Antibody design against a DUF6314 domain-containing protein

This site, on a DUF6314 domain-containing protein from Pseudomonadota, asks a binder to handle mixed chemistry. Its strands carry small residues and exposed backbone beside several arginines, with glutamates nearby. An antibody must cover the shallow patches while accommodating charges of both signs.

Target sequence: MRDLRGFLEGAWRLRRRLEDRRGGRCGRFDGAAVFAPAGGELVYRERGVLRLGRYQGRAGRVYRYRFPAPGRADVAFEDGAAFHALDLGDGRCVVEHRCRDDIYRGRFHVAGPDAWQVVWLVAGPRKDQILTAGYQRVA

Starting antibody Fv: VH: EVQLQESGAELMKPGASVKISCKATGYTFTYYPMEWIKQRPGHSLEWIGEIYPGIQFSYYNEKVKGKVTFTADASSNTAYMQLSSLTSEDSAVYYCARDDLYDVYWGQGTTLTVSS VL: DIELTQSPATLSVTPGDSVSLSCRASQSVKKKLHWYQQKSHESPRLLIKYTNKLQSGIPSRFSGSGSGTDFTLSINSVETEDFGVYFCQQSNSLPPTFGGGTKLDIK

Backbone model:
């Protein structure tokens, strides 16, 4: 990937499957994600509806993406705290983030010029989750 | 520069439907969600919901379930909010807004008056 | 929904006075609290984002502080152009919600 910023920029249809292995529940998230220029960054915003057992509700996230090199990004939370680095030069990347006792391990894959995926494994004392997300470019 | 231009004031009868528009210029319309906010006279602001124009994904405040429908036309850079089964409780100023983490841009507002 | 309680409801001051406007959230909104000014017949104007990030074009006499559930908008040496209604808004939890407002009036 020679231009990760250019690849990510824009609007994406987001479909995510959640498996909550601690509670034995599966869910689906359907929604939108956008990467939009702001303040020299791309601001990632997602919104959608999560259906998990009897639960149905809104879920969303905001991240900040900075691009220190053409195939690389530094990803931060909304408040600027570091989340993970991302190197998709070869179209695949494994990342890790530790939040107290929880470990977040992400596997990223560029599936084509208009599609990418990420699988998050979240493990900790109170968490055992697999989140599989597919992104499909929308014009 | 970012600008949001809303349609003109509306005077409606109870039971009717109305469609308010918000035309966006100065940015890539499909890159940002468009939010809608209601303000009744003498009241604070109430978030109605948002639409992601590129994929036509909308999320509504539960308080407006069944009342409001968002649409967007990417070819004209215009977002729409339709209100149905109007009552006097729908009389308010309606704003569109675009939030990009650093700034928020507001339309000028559309005044809706519902009277019998 | 997160309830934002603003106090006082009305604050009457003389130009030159310094004032503080309070916003209290019913649960933590971390630092995702924003301040708007609204004058009669106008759209809201963003003053401060994320507790203390002063917006471009807003005079430096405005400042914000707080965290969690208690937030303050401060105006150092109020000018006549500052009279109007001030709203806080949280973006930590859906739906975003607004406070009831504080009207800043001439004494």
């Amino acid at each position: 990937m020679r231009d990760l910023r250019g690849f990510l920029e824009g609007a994406w249809r987001l479909r995510r499957r959640l498996e909550d292995r601690r509670g034995g529940r599966c869910g689906r998230f359907d929604g939108a994600a956008v990467f939009a220029p702001a303040g020299g960054e791309l601001v990632y915003r997602e919104r959608g509806v999560l259906r998990l057992g009897r639960y149905q509700g809104r879920a969303g996230r905001v991240y900040r993406y900075r691009f220190p090199a053409p195939g690389r990004a530094d990803v931060a939370f909304e408040d600027g705290a570091a989340f993970h680095a991302l190197d998709l030069g070869d179209g695949r990347c494994v990342v890790e983030h530790r939040c107290r006792d929880d470990i977040y391990r992400g596997r990223f894959h560029v599936a084509g010029p208009d599609a990418w995926q990420v699988v998050w494994l979240v493990a900790g004392p109170r968490k055992d989750q697999i989140l599989t997300a597919g992104y499909q470019r929308v014009a | 520069e970012v600008q949001l231009q809303e349609s003109g004031a509306e005077l409606m009868k109870p039971g009717a439907s109305v469609k308010i528009s918000c035309k966006a210029t100065g940015y890539t319309f499909t890159y940002y969600p468009m939010e809608w906010i209601k303000q009744r006279p003498g009241h604070s602001l109430e978030w109605i919901g948002e639409i992601y124009p590129g994929i036509q994904f909308s999320y509504y405040n539960e308080k407006v379930k069944g009342k409001v429908t968002f649409t967007a036309d990417a070819s004209s850079n215009t977002a729409y909010m339709q209100l149905s089964s109007l009552t006097s409780e729908d009389s308010a100023v309606y704003y569109c807004a675009r939030d990009d983490l650093y700034d928020v841009y507001w339309g000028q507002g559309t005044t809706l008056t519902v009277s019998s | 929904d997160i309830e934002l309680t603003q106090s006082p409801a009305t604050l009457s001051v003389t130009p030159g006075d310094s004032v503080s406007l309070s916003c209290r959230a019913s649960q933590s909104v971390k630092k995702k609290l924003h301040w708007y000014q609204q004058k009669s017949h106008e759209s809201p104007r963003l003053l401060i984002k994320y507790t203390n990030k002063l917006q471009s074009g807003i005079p430096s006499r405005f400042s914000g502080s707080g965290s969690g559930t208690d937030f303050t908008l401060s105006i150092n040496s109020v000018e006549t152009e500052d009279f109007g209604v001030y709203f806080c808004q949280q973006s930590n939890s859906l739906p975003p919600t607004f406070g009831g407002g504080t009207k800043l009036d001439i004494k």

All structures and binding outcomes here come from computation, and none has been measured. Numbering is sequential along each chain. Antibody residues are marked VH or VL, and unmarked residues belong to the target. Each variant is built on the best design so far and compared with it.

1. VH Y59G + Y102M replaces two tyrosines: VH Tyr59 in CDR-H2 rests on Arg58, while VH Tyr102 in CDR-H3 covers Ala38 and Gly39 and hydrogen-bonds to Glu41 and Arg64. The variant scores far below the starting design, and no reliable pose emerges. Methionine cannot reproduce those hydrogen bonds and glycine has no side chain to pack, so either loss could contribute.

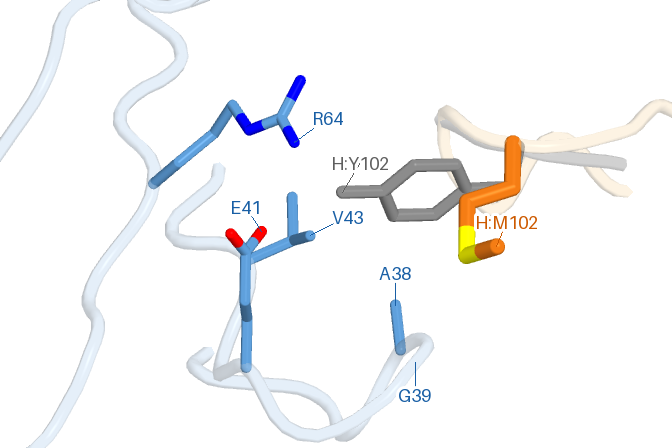
VH Y102M near Ala38, Glu41 and Arg64, with the old side chain gray, the new one orange and target residues blue. These views use one predicted model apiece and draw its polar contacts as dashes; the discussion ignores those that don't recur across predictions.

2. VH F57G + L101Y + Y102S alters CDR-H2 and CDR-H3. VH Phe57 lies over Gly31, Ala32, Arg47 and Gly48; VH Leu101 contacts Val43, Val62, Arg64 and Glu78; VH Tyr102 links Glu41 and Arg64. The result is far below the starting design, again without a dependable pose. Lost ring packing or crowding by VH Tyr101 could be responsible.

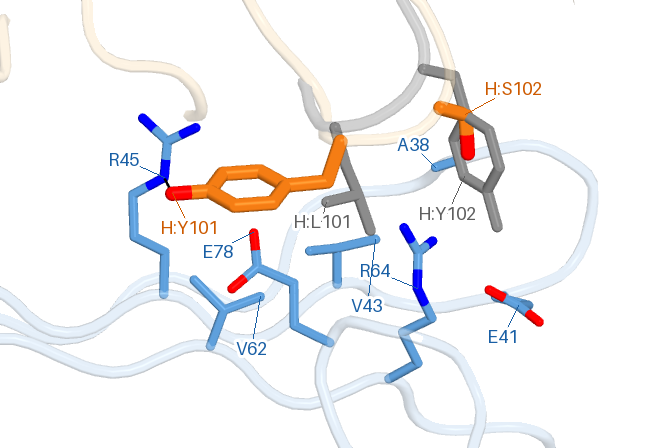
VH L101Y + Y102S near Glu41, Val43, Val62 and Arg64.

3. VH Y59D + VL Y50W changes the tyrosine on Arg58 and the CDR-L2 tyrosine that packs against and hydrogen-bonds to Glu78. It scores far below the starting design. VH Asp59 forms salt bridges with Arg47 and Arg58, but VL Trp50 loses the hydrogen bond, and VL Lys32 and VH Tyr52 lose some packing. The new charge pairs apparently do not repay these losses.

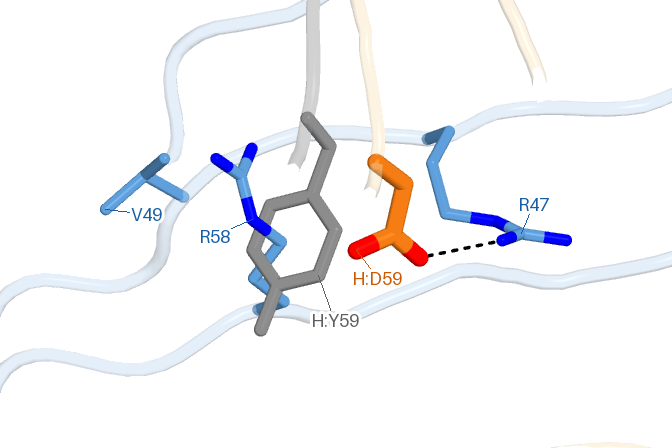
VH Y59D beside Arg47 and Arg58.

4. VH Y52E + VL Y50H replaces the CDR-H2 ring lying on Ala32, Val34 and Arg47, along with the tyrosine bonded to Glu78. This pair lands far below the starting design and yields no trustworthy pose. A carboxylate probably suits the nonpolar Ala32 and Val34 poorly, and the shorter histidine may not reach Glu78.

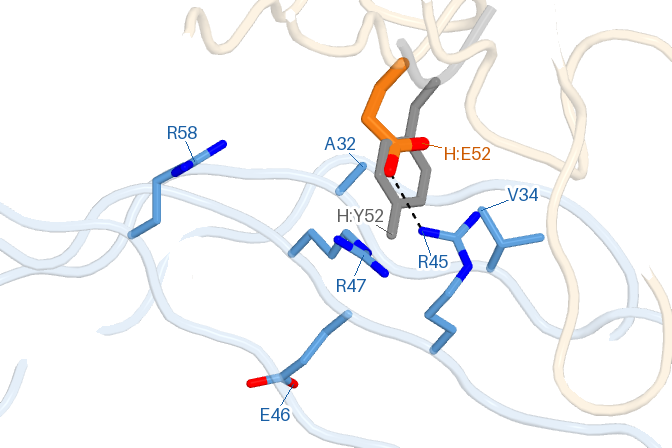
VH Y52E near Ala32, Val34 and Arg47.

5. VH I55E + F57Y + Y59Q reworks CDR-H2, where VH Ile55 touches Ala32 and Val138, VH Phe57 spans Gly31, Ala32, Arg47 and Gly48, and VH Tyr59 meets Arg58. The variant scores above the starting design, and all three changes carry forward. VH Glu55 forms a salt bridge with Arg47, VH Tyr57 lies against Arg47 and Arg58, and the VH Ser58 backbone bonds to Arg58, which VH Gln59 only grazes. Better pairing with the arginines may explain the gain.

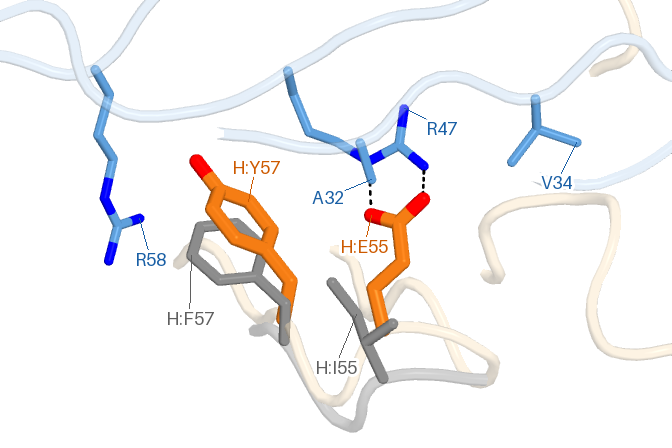
VH I55E + F57Y near Ala32, Arg47 and Arg58, with the old binder laid onto the new pose.

6. VH Q59Y + Y102H changes the glutamine grazing Arg58 and the tyrosine that packs on Ala38, Gly39 and Val43 and bonds to Glu41 and Arg64. It scores above the best design so far, so both changes stay. The pose shifts: VH Tyr59 packs on Arg47 and Arg58 and hydrogen-bonds to the latter, VH Tyr52 regains Ala32 and Val34, and VH His102 only brushes Ala38 in this model. The restored tyrosine plausibly helps, but its effect is not isolated.

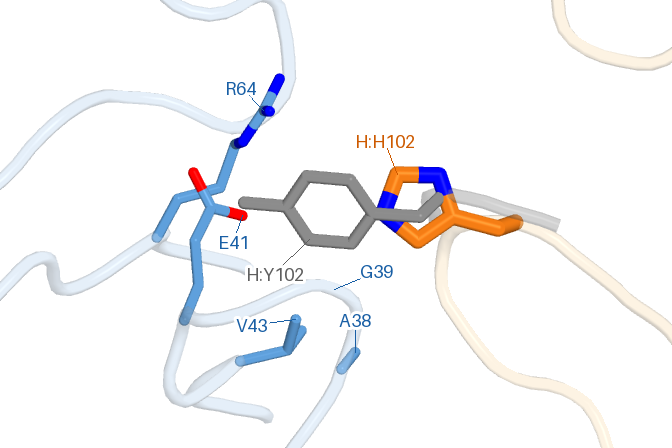
VH Y102H near Ala38, Glu41 and Arg64.

7. VH D103E + VL P95T changes residues in CDR-H3 and CDR-L3 that have no persistent target contact. The variant comes out above the best design so far and replaces it. Neither new residue makes steady contact either. However, VH Asp99 regains its salt bridge and backbone hydrogen bond to Arg45, and VH Asp100 packs on Ala38, while VH Tyr31 and VH Pro33 lose some contacts. The benefit may be indirect, through loop positioning.

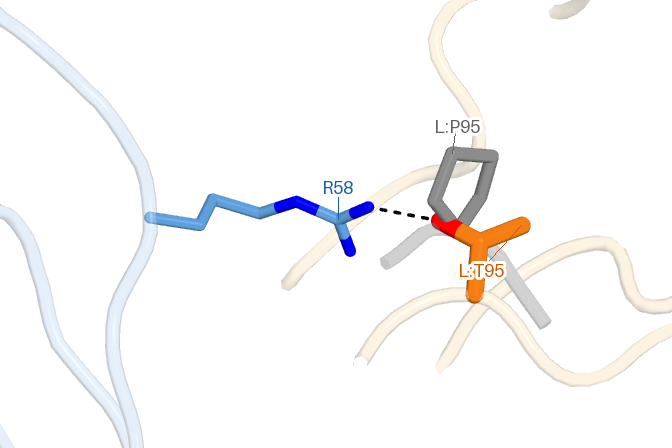
VL P95T shown with Arg58.

8. VH D100N + VL S91G removes the charge from a CDR-H3 residue resting on Ala38 and trims a CDR-L3 serine that skims Glu78. This variant scores below the best design so far. VH Asn100 still meets Ala38, VL Gly91 makes no lasting contact, and VH His102 loses the packing on Gly39 that it has in the current best. These small differences do not clearly explain the drop.

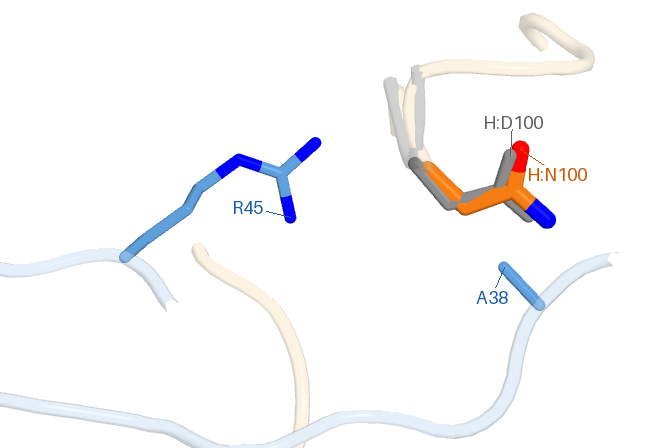
VH D100N near Ala38 and Arg45.

9. VH Y31F + P33R + Y52L changes the CDR-H1 tyrosine on Glu9 and Gly10, a proline lightly touching Val34 and Arg45, and the ring over Ala32, Val34 and Arg47. The combination falls far below the best design so far. VH Phe31 keeps its packing, but VH Arg33 puts positive charge beside Arg45 and VH Leu52 scarcely reaches Ala32 and Val34. Backbone hydrogen bonds involving VH Glu55 and VH Asp99 also disappear. Repulsion and poorer coverage are both likely costs.

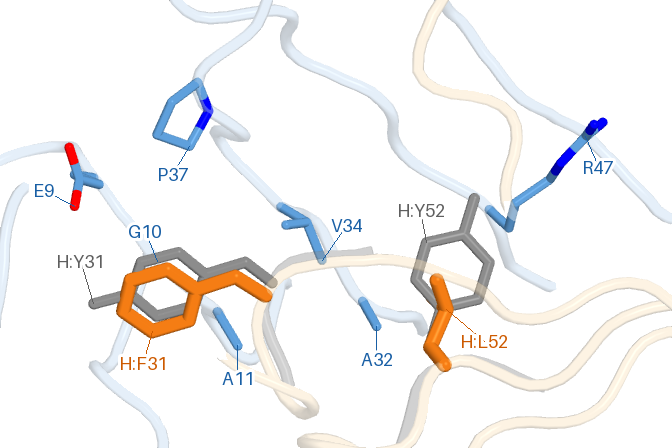
VH Y31F + Y52L near Glu9, Gly10, Ala32 and Val34.

10. VH Y57H + Y59V replaces the tyrosine now covering Gly31 and Ala32 and the one against Arg47 and Arg58. It scores about level with the best design so far, which is retained. VH His57 packs on Ala32 and bonds to the Arg47 backbone, while VH Val59 still contacts Arg58. Smaller residues seem tolerable here, perhaps because a ring remains at VH 57 and some packing at VH 59.

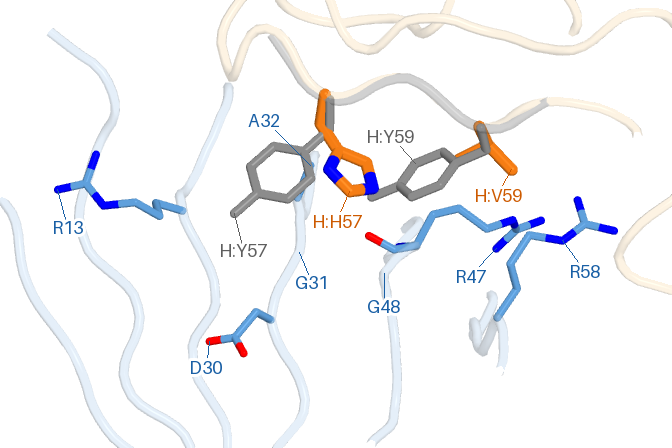
VH Y57H + Y59V near Ala32, Arg47 and Arg58.

11. VH Y57Q + VL L94P changes the ring on Gly31 and Ala32 and the CDR-L3 leucine against Arg47, Arg58 and Ala59. The score is below that of the best design so far. VH Gln57 bonds to the Gly31 and Ala32 backbone, and the VL Pro94 backbone bonds to Arg47. Yet VH Tyr59 loses its packing on Arg58, and VH Asp99 loses both links to Arg45. Those losses appear to outweigh the added bonds.

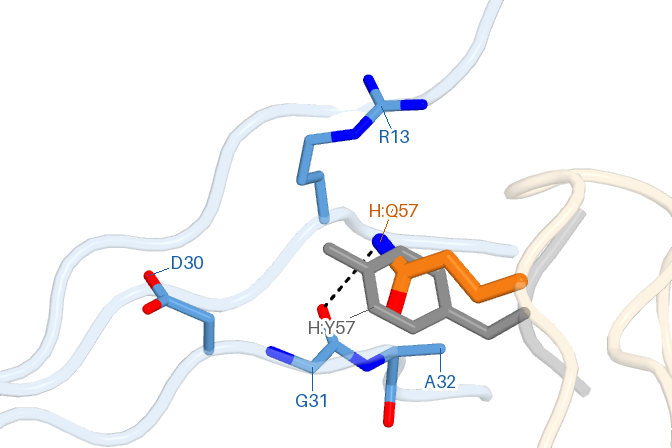
VH Y57Q beside Gly31 and Ala32.

12. VH G54A + E55I + Y57L changes a glycine grazing Val138, a glutamate and the tyrosine on Gly31 and Ala32. In the current pose, VH Glu55 packs on Ala11, Trp12, Ala32 and Val138 and hydrogen-bonds to the backbone of Trp12 and Ala33. The variant scores far below the best design so far. VH Ile55 retains only Ala32 and Val138, while VH Ala54 and VH Leu57 make glancing contacts. Losing the backbone bonds and the flat ring probably loosens CDR-H2.

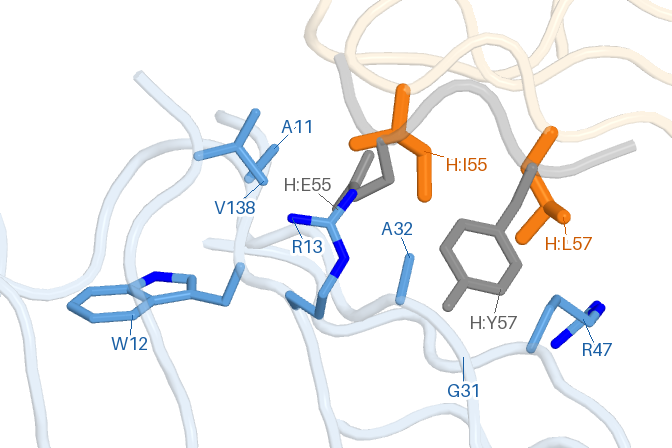
VH E55I + Y57L near Trp12, Ala32 and Val138.

13. VH P33K + L101G + VL Y50V changes the proline near Val34 and Arg45, the leucine now on Val43 and Arg45, and the tyrosine bonded to Glu78. It ends up far below the best design so far, with no credible pose. Positive charge near Arg45, a gap over Val43 and a missing hydrogen-bond donor could each contribute.

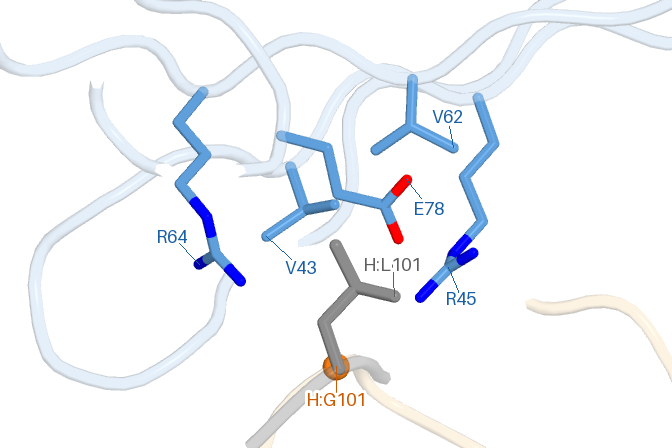
VH L101G near Val43 and Arg45.

14. VH T30M + Y32T alters CDR-H1, where VH Thr30 skims Ala11 and Val34, and VH Tyr32 packs on Ala36 and bonds to the Pro37 backbone. The pair scores far below the best design so far. VH Met30 finds no steady partner, VH Thr32 hardly reaches Ala36, and the salt bridge from VH Asp99 to Arg45 is lost. Threonine is probably too short to do the tyrosine's job.

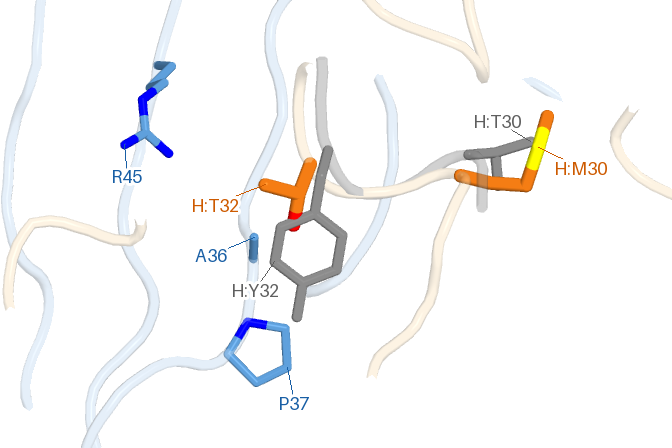
VH T30M + Y32T shown with Ala36, Pro37 and Arg45.

15. VH E55M + H102Y changes the glutamate bonded to the Trp12 and Ala33 backbone, and the histidine that now covers Ala38 and Gly39 and bonds to Glu41 and Arg64. This variant scores far below the best design so far. VH Tyr102 reproduces the histidine's contacts. VH Met55 packs on Trp12, Arg13, Ala32 and Val138 without the backbone bonds, and VH Asp99 loses its salt bridge. The missing glutamate is the likelier cause, although it is not changed alone.

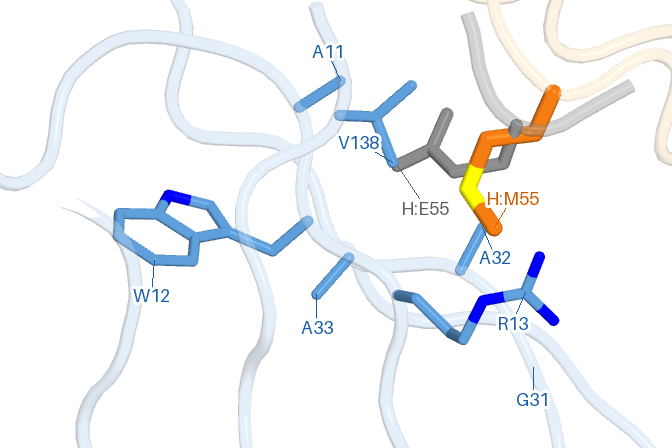
VH E55M near Trp12, Ala32, Ala33 and Val138.

The best design overall is variant 7, carrying VH I55E + F57Y + Y102H + D103E and VL P95T, with VH Tyr59 restored. It scores far above the starting design, and its interface is predicted with confidence.

Final sequence: VH: EVQLQESGAELMKPGASVKISCKATGYTFTYYPMEWIKQRPGHSLEWIGEIYPGEQYSYYNEKVKGKVTFTADASSNTAYMQLSSLTSEDSAVYYCARDDLHEVYWGQGTTLTVSS VL: DIELTQSPATLSVTPGDSVSLSCRASQSVKKKLHWYQQKSHESPRLLIKYTNKLQSGIPSRFSGSGSGTDFTLSINSVETEDFGVYFCQQSNSLTPTFGGGTKLDIK

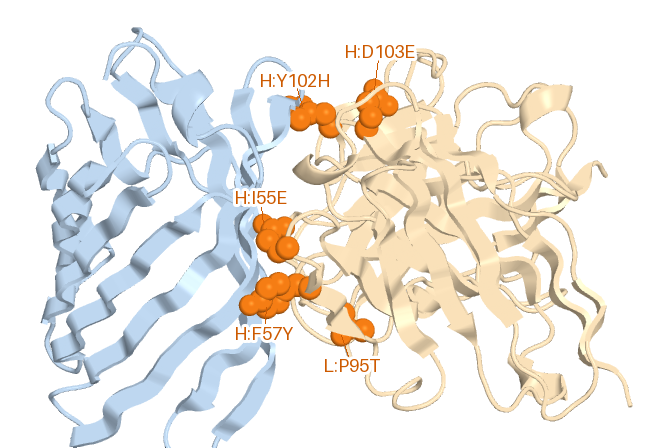
The final complex, with the target pale blue, the binder pale orange and side chains that differ from the start as orange spheres.

The predictions favor rings over this target's small residues and well-placed polar groups around them, although every variant combines changes, so individual preferences are inferred. The ring positions are VH Tyr31 on Glu9 and Gly10, VH Tyr32 on Ala36 and Pro37, VH Tyr52 on Ala32 and Val34, and tyrosine or histidine at VH 57. VH 55 favors glutamate, which can bond to exposed backbone. VH 102 favors a hydrogen-bonding ring, histidine or tyrosine, between Glu41 and Arg64.

In the final model, VH Asp99 pairs with Arg45, VH Glu50 with Arg47, and VL Lys32 and VL Tyr50 with Glu78. VH Leu101, VL Leu94 and the more tolerant VH 59 supply packing along the arginines. The predictions argue against positive charge at VH 33, nonpolar residues at VH 55, and giving up established ring packing or hydrogen bonds for a new salt bridge.